Scientist: A lysine on one of the target's strands sits among hydrophobic and polar neighbours, facing the starting nanobody. The target is a YbjN domain-containing protein from a Cyclobacteriaceae bacterium, possibly just one domain of it.

The target sequence is: MKVVEIVKAYAESIEAKYSSYDETKAAVIVPIGQHRHQTVLAELRNINGVPYISLTSKISNKEAIKDKDIYERQKNLLFGKLVIEKDYLEIRAYLENTMSHDLIKEVFNEIAAFADIYEKKYTGKDIF

The starting nanobody is: EVQLVESGGGLVQAGGSLRLSCVASGINYDLFDMAWYRQPPGNERDWVATIHPYSTDYADSVKGRFTVSRDNAKNTLYLQMNSLEPEDTATYYCWDWLIDIWGQGTLVTVSS

Predicted complex (target, then binder):
């Protein structure tokens, strides 16, 4: 399973733009509605010597989320986990090697949709 | 090999303006999530501005004075800095969220 092929398949299914950066990284610009978009980064990672593909989307600056809120927001996610990396709160999921294309699409959709929902909450434009 | 190179820093008087550039080389980035950060002398790196494909965000300290933009044909991110204050003195860095790389920085000194 190649990163660019997964991203291309998803992007084409929703008629979205995508870019490949190298054999390990590609991204899709997911339209969310109301003229908003979320970037989902697909990345080849090595975990304990095993290669996995992660899907990640950026939410907000890490200082916008309190510890209690993190627990409550994790309850809404089927595939993703909230992580803090390099100043940002992100949603990240790992694709299992045996996932169907339909299930992979559901993972992309969750990551993009909830990144937008949580970003709106913490950009100061939404009361959420 | 992907590299980010900042330029446009220098000495400027308070109230003045400066435009920083960040050129990405070694790859074509049509769909960028990028940011500007700054590190004042002796302090930690602070977030300045983020550009998303269809939106921008700014730190409160620079909102209304700084504008981030980009030219995808040139793989270049810009930071237009107006109404500069001595507190804006810092090394300015660009950062690409998607591939997690930093530029080497460009020094901005704002004299009173």
């Amino acid at each position: 399973m190649k990163v660019v092929e997964i991203v291309k398949a998803y992007a084409e299914s929703i008629e979205a733009k995508y870019s490949s950066y190298d054999e390990t990284k590609a991204a899709v610009i997911v339209p969310i509605g109301q003229h908003r978009h979320q970037t989902v980064l697909a990345e080849l990672r090595n975990i304990n010597g095993v290669p996995y593909i992660s899907l990640t989307s950026k939410i907000s600056n890490k200082e916008a989320i309190k510890d209690k809120d993190i627990y409550e927001r994790q309850k809404n996610l089927l595939f993703g986990k909230l992580v803090i990396e390099k100043d940002y709160l992100e949603i990240r999921a790992y694709l299992e090697n045996t996932m169907s294309h339909d299930l992979i699409k559901e993972v992309f959709n969750e990551i993009a949709a909830f990144a937008d929902i949580y970003e709106k909450k913490y950009t100061g434009k939404d009361i959420f | 090999e992907v590299q980010l190179v900042e330029s446009g820093g220098g000495l400027v008087q308070a109230g003045g303006s400066l435009r920083l550039s960040c050129v990405a080389s070694g790859i074509n980035y049509d769909l960028f999530d990028m940011a500007w950060y700054r590190q004042p002398p002796g302090n930690e790196r602070d977030w300045v501005a983020t550009i998303h494909p269809y939106s921008t965000d700014y730190a409160d300290s620079v909102k209304g004075r700084f504008t981030v933009s980009r030219d995808n044909a040139k793989n270049t991110l810009y930071l237009q800095m107006n109404s500069l204050e001595p507190e804006d003195t810092a090394t300015y860095y660009c950062w690409d969220w998607l591939i997690d790389i930093w530029g080497q920085g460009t020094l901005v000194t704002v004299s009173s």

Numbering runs sequentially along each chain, with no antibody scheme. How does the nanobody meet that lysine?

Colleague: It is target K58, and binder D33, H52 and W97 all contact it. Every structure here, like every gain, loss or lack of change, is estimated by computation rather than measured.

Scientist: What does Y29F do in the binder's CDR1?

Colleague: It is predicted to bind worse. Y29 packs against target Y21, and the variant has no reliable pose. Phenylalanine keeps the ring, so the hydroxyl may matter, though no hydrogen bond accounts for that.

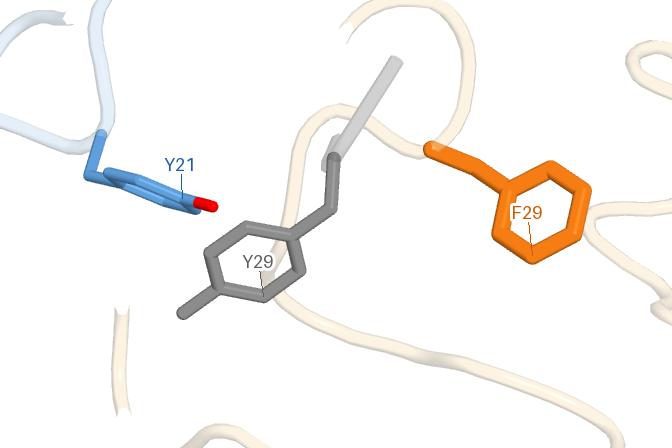
Y29F beside target Y21, with the old side chain gray, the new one orange and target residues blue. Each close-up shows one of several predicted models, with close polar atoms joined by dashes; the discussion ignores those that don't recur across predictions.

Scientist: And W97D, in CDR3?

Colleague: The modelled interaction gets weaker. W97 lies against target L41, T56, S57 and K58 and hydrogen-bonds to E90. With aspartate the pose is uncertain, probably because it covers little of that surface and brings a negative charge near E90.

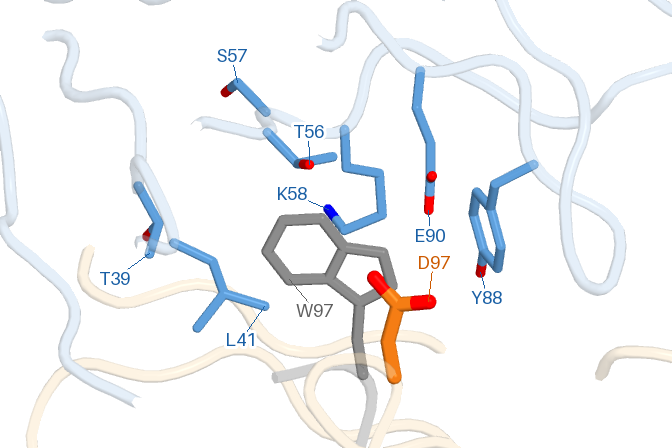
W97D laid onto the parent's pose, with target L41, T56, S57, K58 and E90.

Scientist: What about D30S in CDR1?

Colleague: That variant is predicted to bind worse. D30 only grazes target S19, so the contacts explain neither the decline nor why the variant lacks a dependable pose.

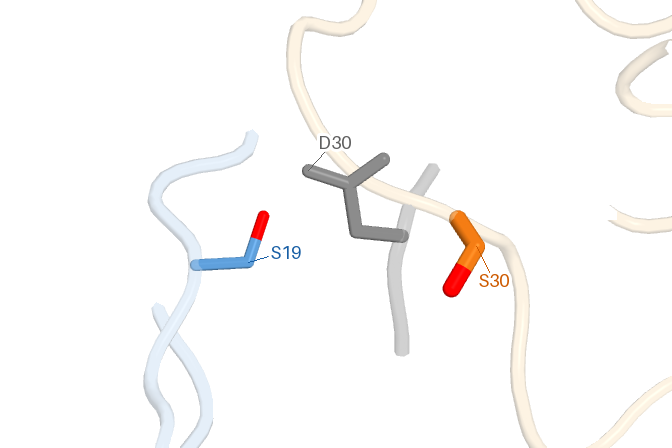
D30S near target S19.

Scientist: How does L31W fare next door?

Colleague: It weakens the modelled interaction. L31 has no steady target contact, and the variant cannot be placed with confidence. The bulkier side chain might disturb CDR1, but that is a guess.

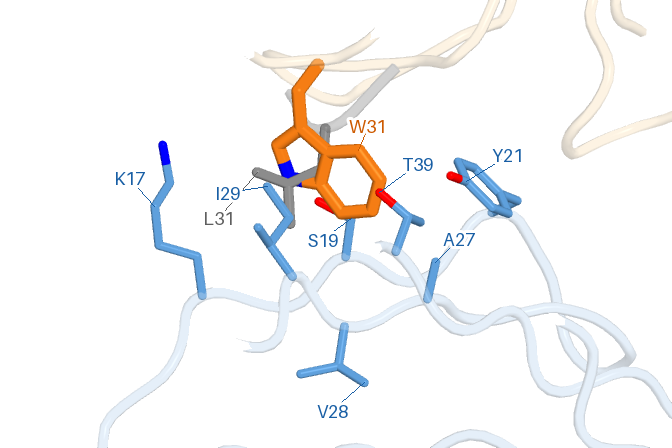
L31W with target S19, Y21, A27, I29 and T39.

Scientist: What happens with W95F in CDR3?

Colleague: The modelled interaction gets much weaker. W95 packs against target Y88, while F95 leaves the arrangement unresolved. A single ring may be too small to fill the space of tryptophan's fused rings.

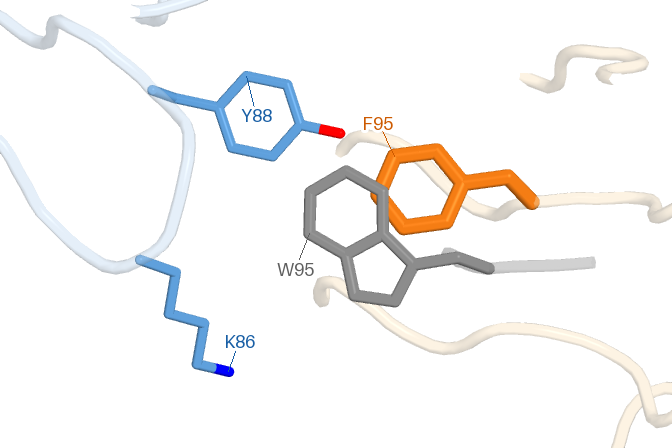
W95F with target K86 and Y88.

Scientist: And D33P in CDR1?

Colleague: It is predicted to bind worse. D33 forms a salt bridge with target K58 and a hydrogen bond to T39. Proline's side chain can supply neither, which may be why no convincing pose emerges.

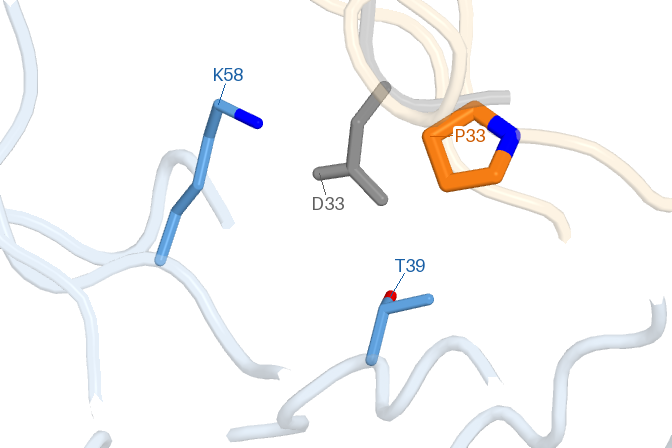
D33P with target T39 and K58.

Scientist: What does T50I do in CDR2?

Colleague: With isoleucine, the modelled interaction is weaker. T50 hydrogen-bonds to target Y88. Isoleucine keeps the branching but is larger and has no hydroxyl, so it plausibly fits this polar spot poorly. Its pose is uncertain.

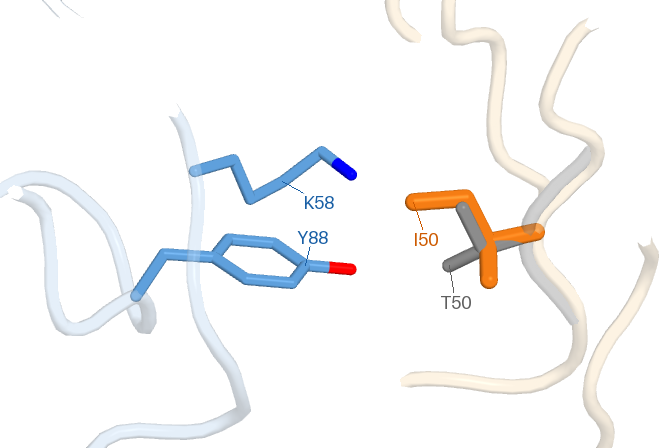
T50I laid onto the parent's pose, with target K58 and Y88.

Scientist: How about W95Y?

Colleague: This is predicted to bind worse, though the drop is smaller than with phenylalanine. Again no trustworthy pose replaces the packing on target Y88. Both results suggest that tryptophan's size and shape matter more than simply having an aromatic ring.

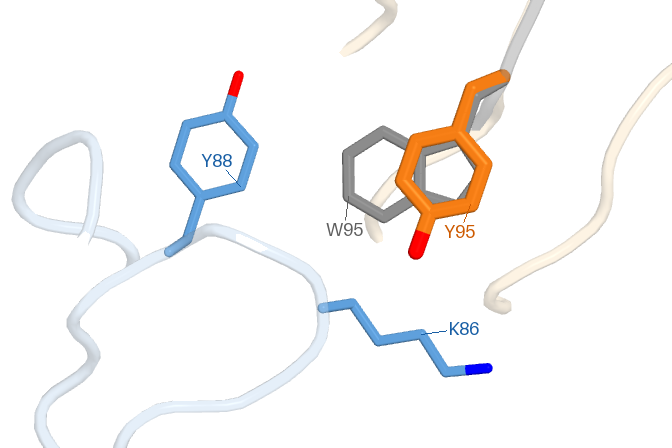
W95Y laid onto the parent's pose, with target K86 and Y88.

Scientist: What comes of Y54H in CDR2?

Colleague: The modelled interaction gets much stronger. Y54 packs on target H37. H54 packs on R36, H37 and D126 and hydrogen-bonds to the H37 backbone, while its own backbone bonds to target E119 and the I127 backbone. The smaller ring seems to let the loop settle closer.

Elsewhere, binder F32 gains packing on target H37, binder Y37 on D87 and binder H52 on S60, while binder D100 stops packing on K86. This variant becomes the parent.

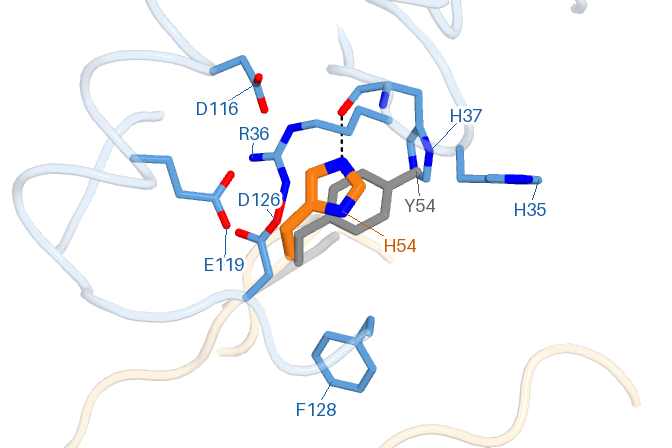
Y54H with the old binder laid onto the new pose, near target R36, H37, E119 and D126.

Scientist: And H54S on that parent?

Colleague: It is predicted to bind better. S54 keeps the packing on target R36 and the hydrogen bond to the H37 backbone, but gives up histidine's other contacts. Binder D33 now packs on target T39, and framework W47 on A64. Binder Y37 trades target D87 for a hydrogen bond to N61, and F32 leaves H37.

A small polar residue may keep the useful bond while letting the rest of the nanobody seat itself. S54 is carried forward in the new parent.

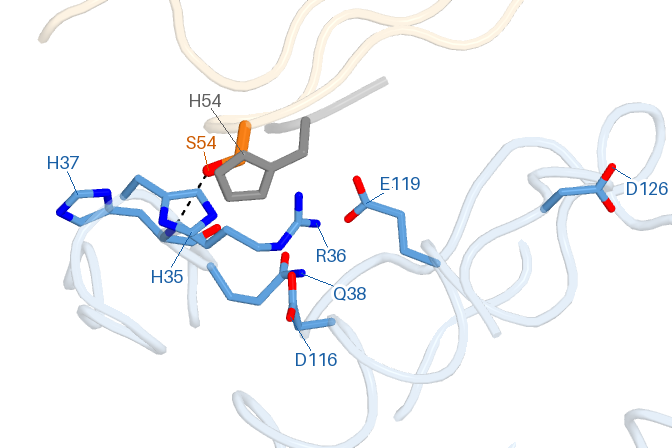
H54S with target R36, H37, E119 and D126.

Scientist: What does D33S do?

Colleague: It makes the modelled interaction far weaker. The parent's D33 packs on target T39 and K58, with a hydrogen bond to the first and a salt bridge to the second. Serine is shorter and neutral, so the missing charge pair is a likely reason that no clear pose results.

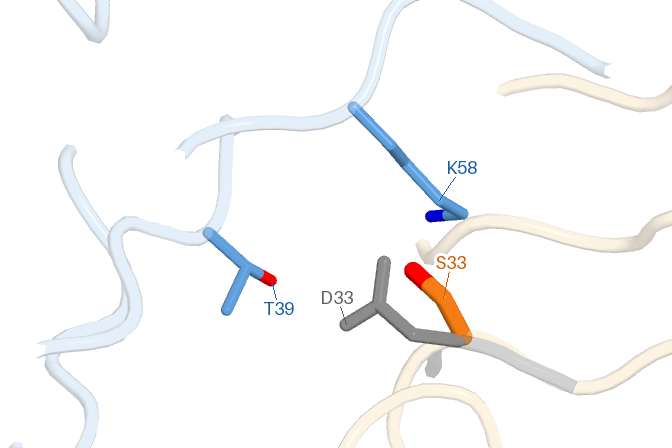
D33S laid onto the parent's pose, with target T39 and K58.

Scientist: And S55G in CDR2?

Colleague: The variant is predicted to bind much worse. S55 hydrogen-bonds to target E119 and K125, whereas glycine holds no steady contact. Binder H52 also loses K58, and T50 loses its packing on Y88. The serine hydroxyl may anchor the loop, and glycine's flexibility could loosen it further.

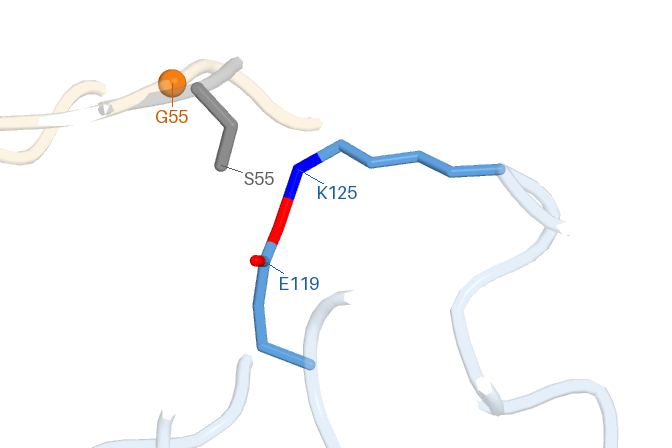
S55G with target E119 and K125.

Scientist: How does W97M turn out?

Colleague: The modelled interaction weakens sharply, and the pose is in doubt. Methionine is hydrophobic, but lacks the flat face that W97 lays over target L41, T56, S57 and K58, and the ring NH that can bond to E90. Taken with aspartate, it suggests this spot needs a broad ring with a donor.

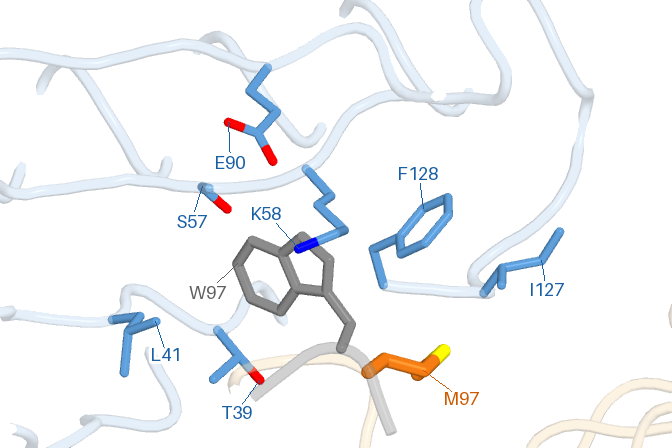
W97M with target L41, S57, K58 and E90.

Scientist: What about L98K in CDR3?

Colleague: It is predicted to bind far worse. In this parent, L98 only brushes target K25, A27, T39 and L41. K98 packs on Y21, T39 and L41, but the pose shifts. Binder W47 and T50 pick up target I127, while D33 loses its salt bridge to K58 and binder Y37 its bond to N61. A long, charged side chain may be hard to accommodate on this largely nonpolar patch.

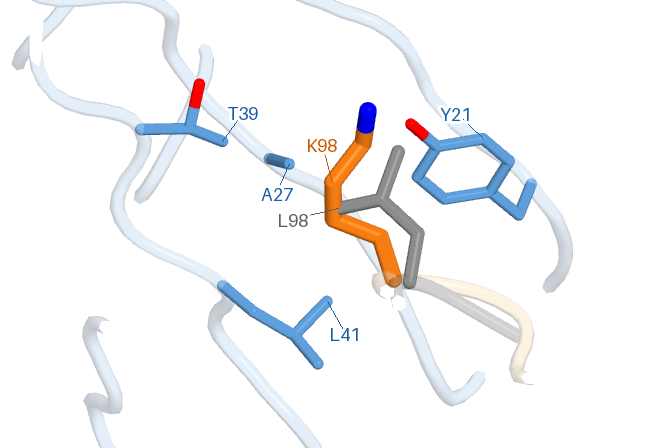
L98K with target Y21, A27, T39 and L41.

Scientist: And T50N?

Colleague: Here the modelled interaction gets much weaker. N50 hydrogen-bonds to and packs on target Y88 just as T50 does. The losses are nearby: binder W47 no longer bonds to Y88, and H52 loses its bond to K58 and its packing on S60. With isoleucine in mind, the position seems to need threonine's compact shape as well as its polarity.

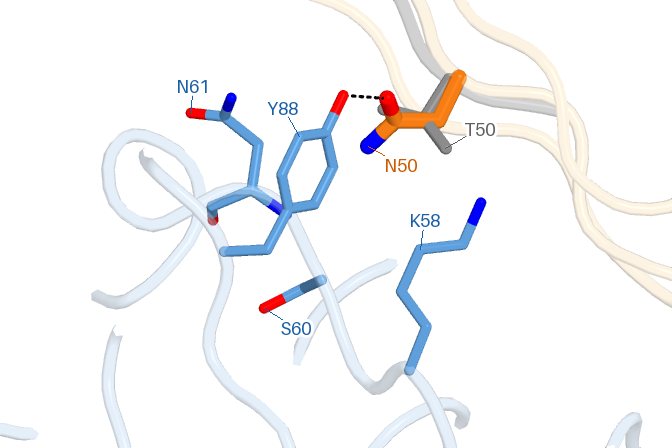
T50N with target K58, S60, N61 and Y88.

Scientist: What happens with D33N?

Colleague: Asparagine is predicted to bind much worse. It keeps the hydrogen bond to target T39 but loses K58, and the pose moves. Binder F32 gains packing on target Y18, S19 and A27, while framework Y37 and W47 come away from N61. Asparagine is close to aspartate in shape, so this points to the negative charge, which proline and serine also lack.

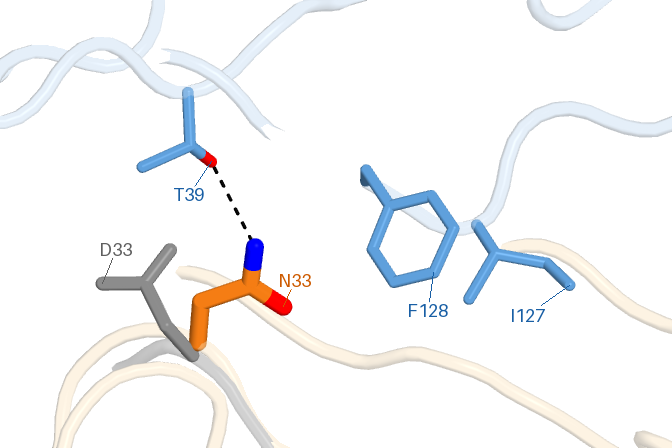
D33N with the old binder laid onto the new pose, near target T39, I127 and F128.

Scientist: And I99P in CDR3?

Colleague: The modelled interaction becomes far weaker. I99 packs on target Y21, and the proline variant has no well-defined pose. Proline offers less hydrophobic reach and restricts the backbone, so it may distort the loop that also carries W97.

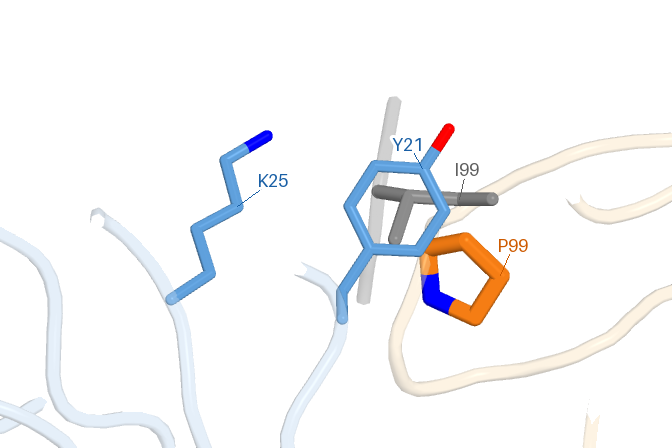
I99P with target Y21 and K25.

Scientist: Which design is best overall?

Colleague: The one carrying Y54S, reached through histidine. It is predicted to bind far better than the start, and its modelled interface is confident.

Its sequence is: EVQLVESGGGLVQAGGSLRLSCVASGINYDLFDMAWYRQPPGNERDWVATIHPSSTDYADSVKGRFTVSRDNAKNTLYLQMNSLEPEDTATYYCWDWLIDIWGQGTLVTVSS

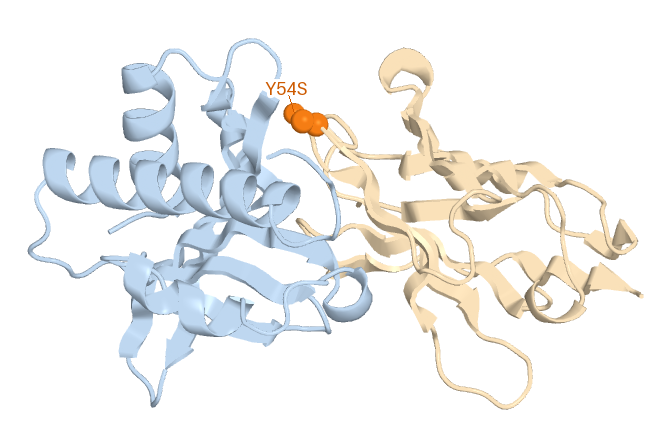
The final complex, target pale blue and binder pale orange, with the side chain that differs from the start as orange spheres.

Scientist: So what does this target want from a binder?

Colleague: The predictions favor a negative charge at binder position 33, paired with target K58 and bonded to T39. In CDR3 they favor tryptophan at 95 against target Y88, tryptophan at 97 over the strands beside E90, and isoleucine at 99 against Y21.

In CDR2 they favor compact polar side chains: threonine at 50 for target Y88, serine at 54 for the H37 backbone, and serine at 55 for E119 and K125. Binder H52, D57, D100 and framework Y37, W47 and D60 also make contacts, but no trial replaces them.

The predictions argue against neutralizing position 33, shrinking either CDR3 tryptophan, or putting a bulky ring at 54, glycine at 55, lysine at 98 or proline at 99. They also favor keeping CDR1 positions 29 to 31 as they start, although the contacts say little about why.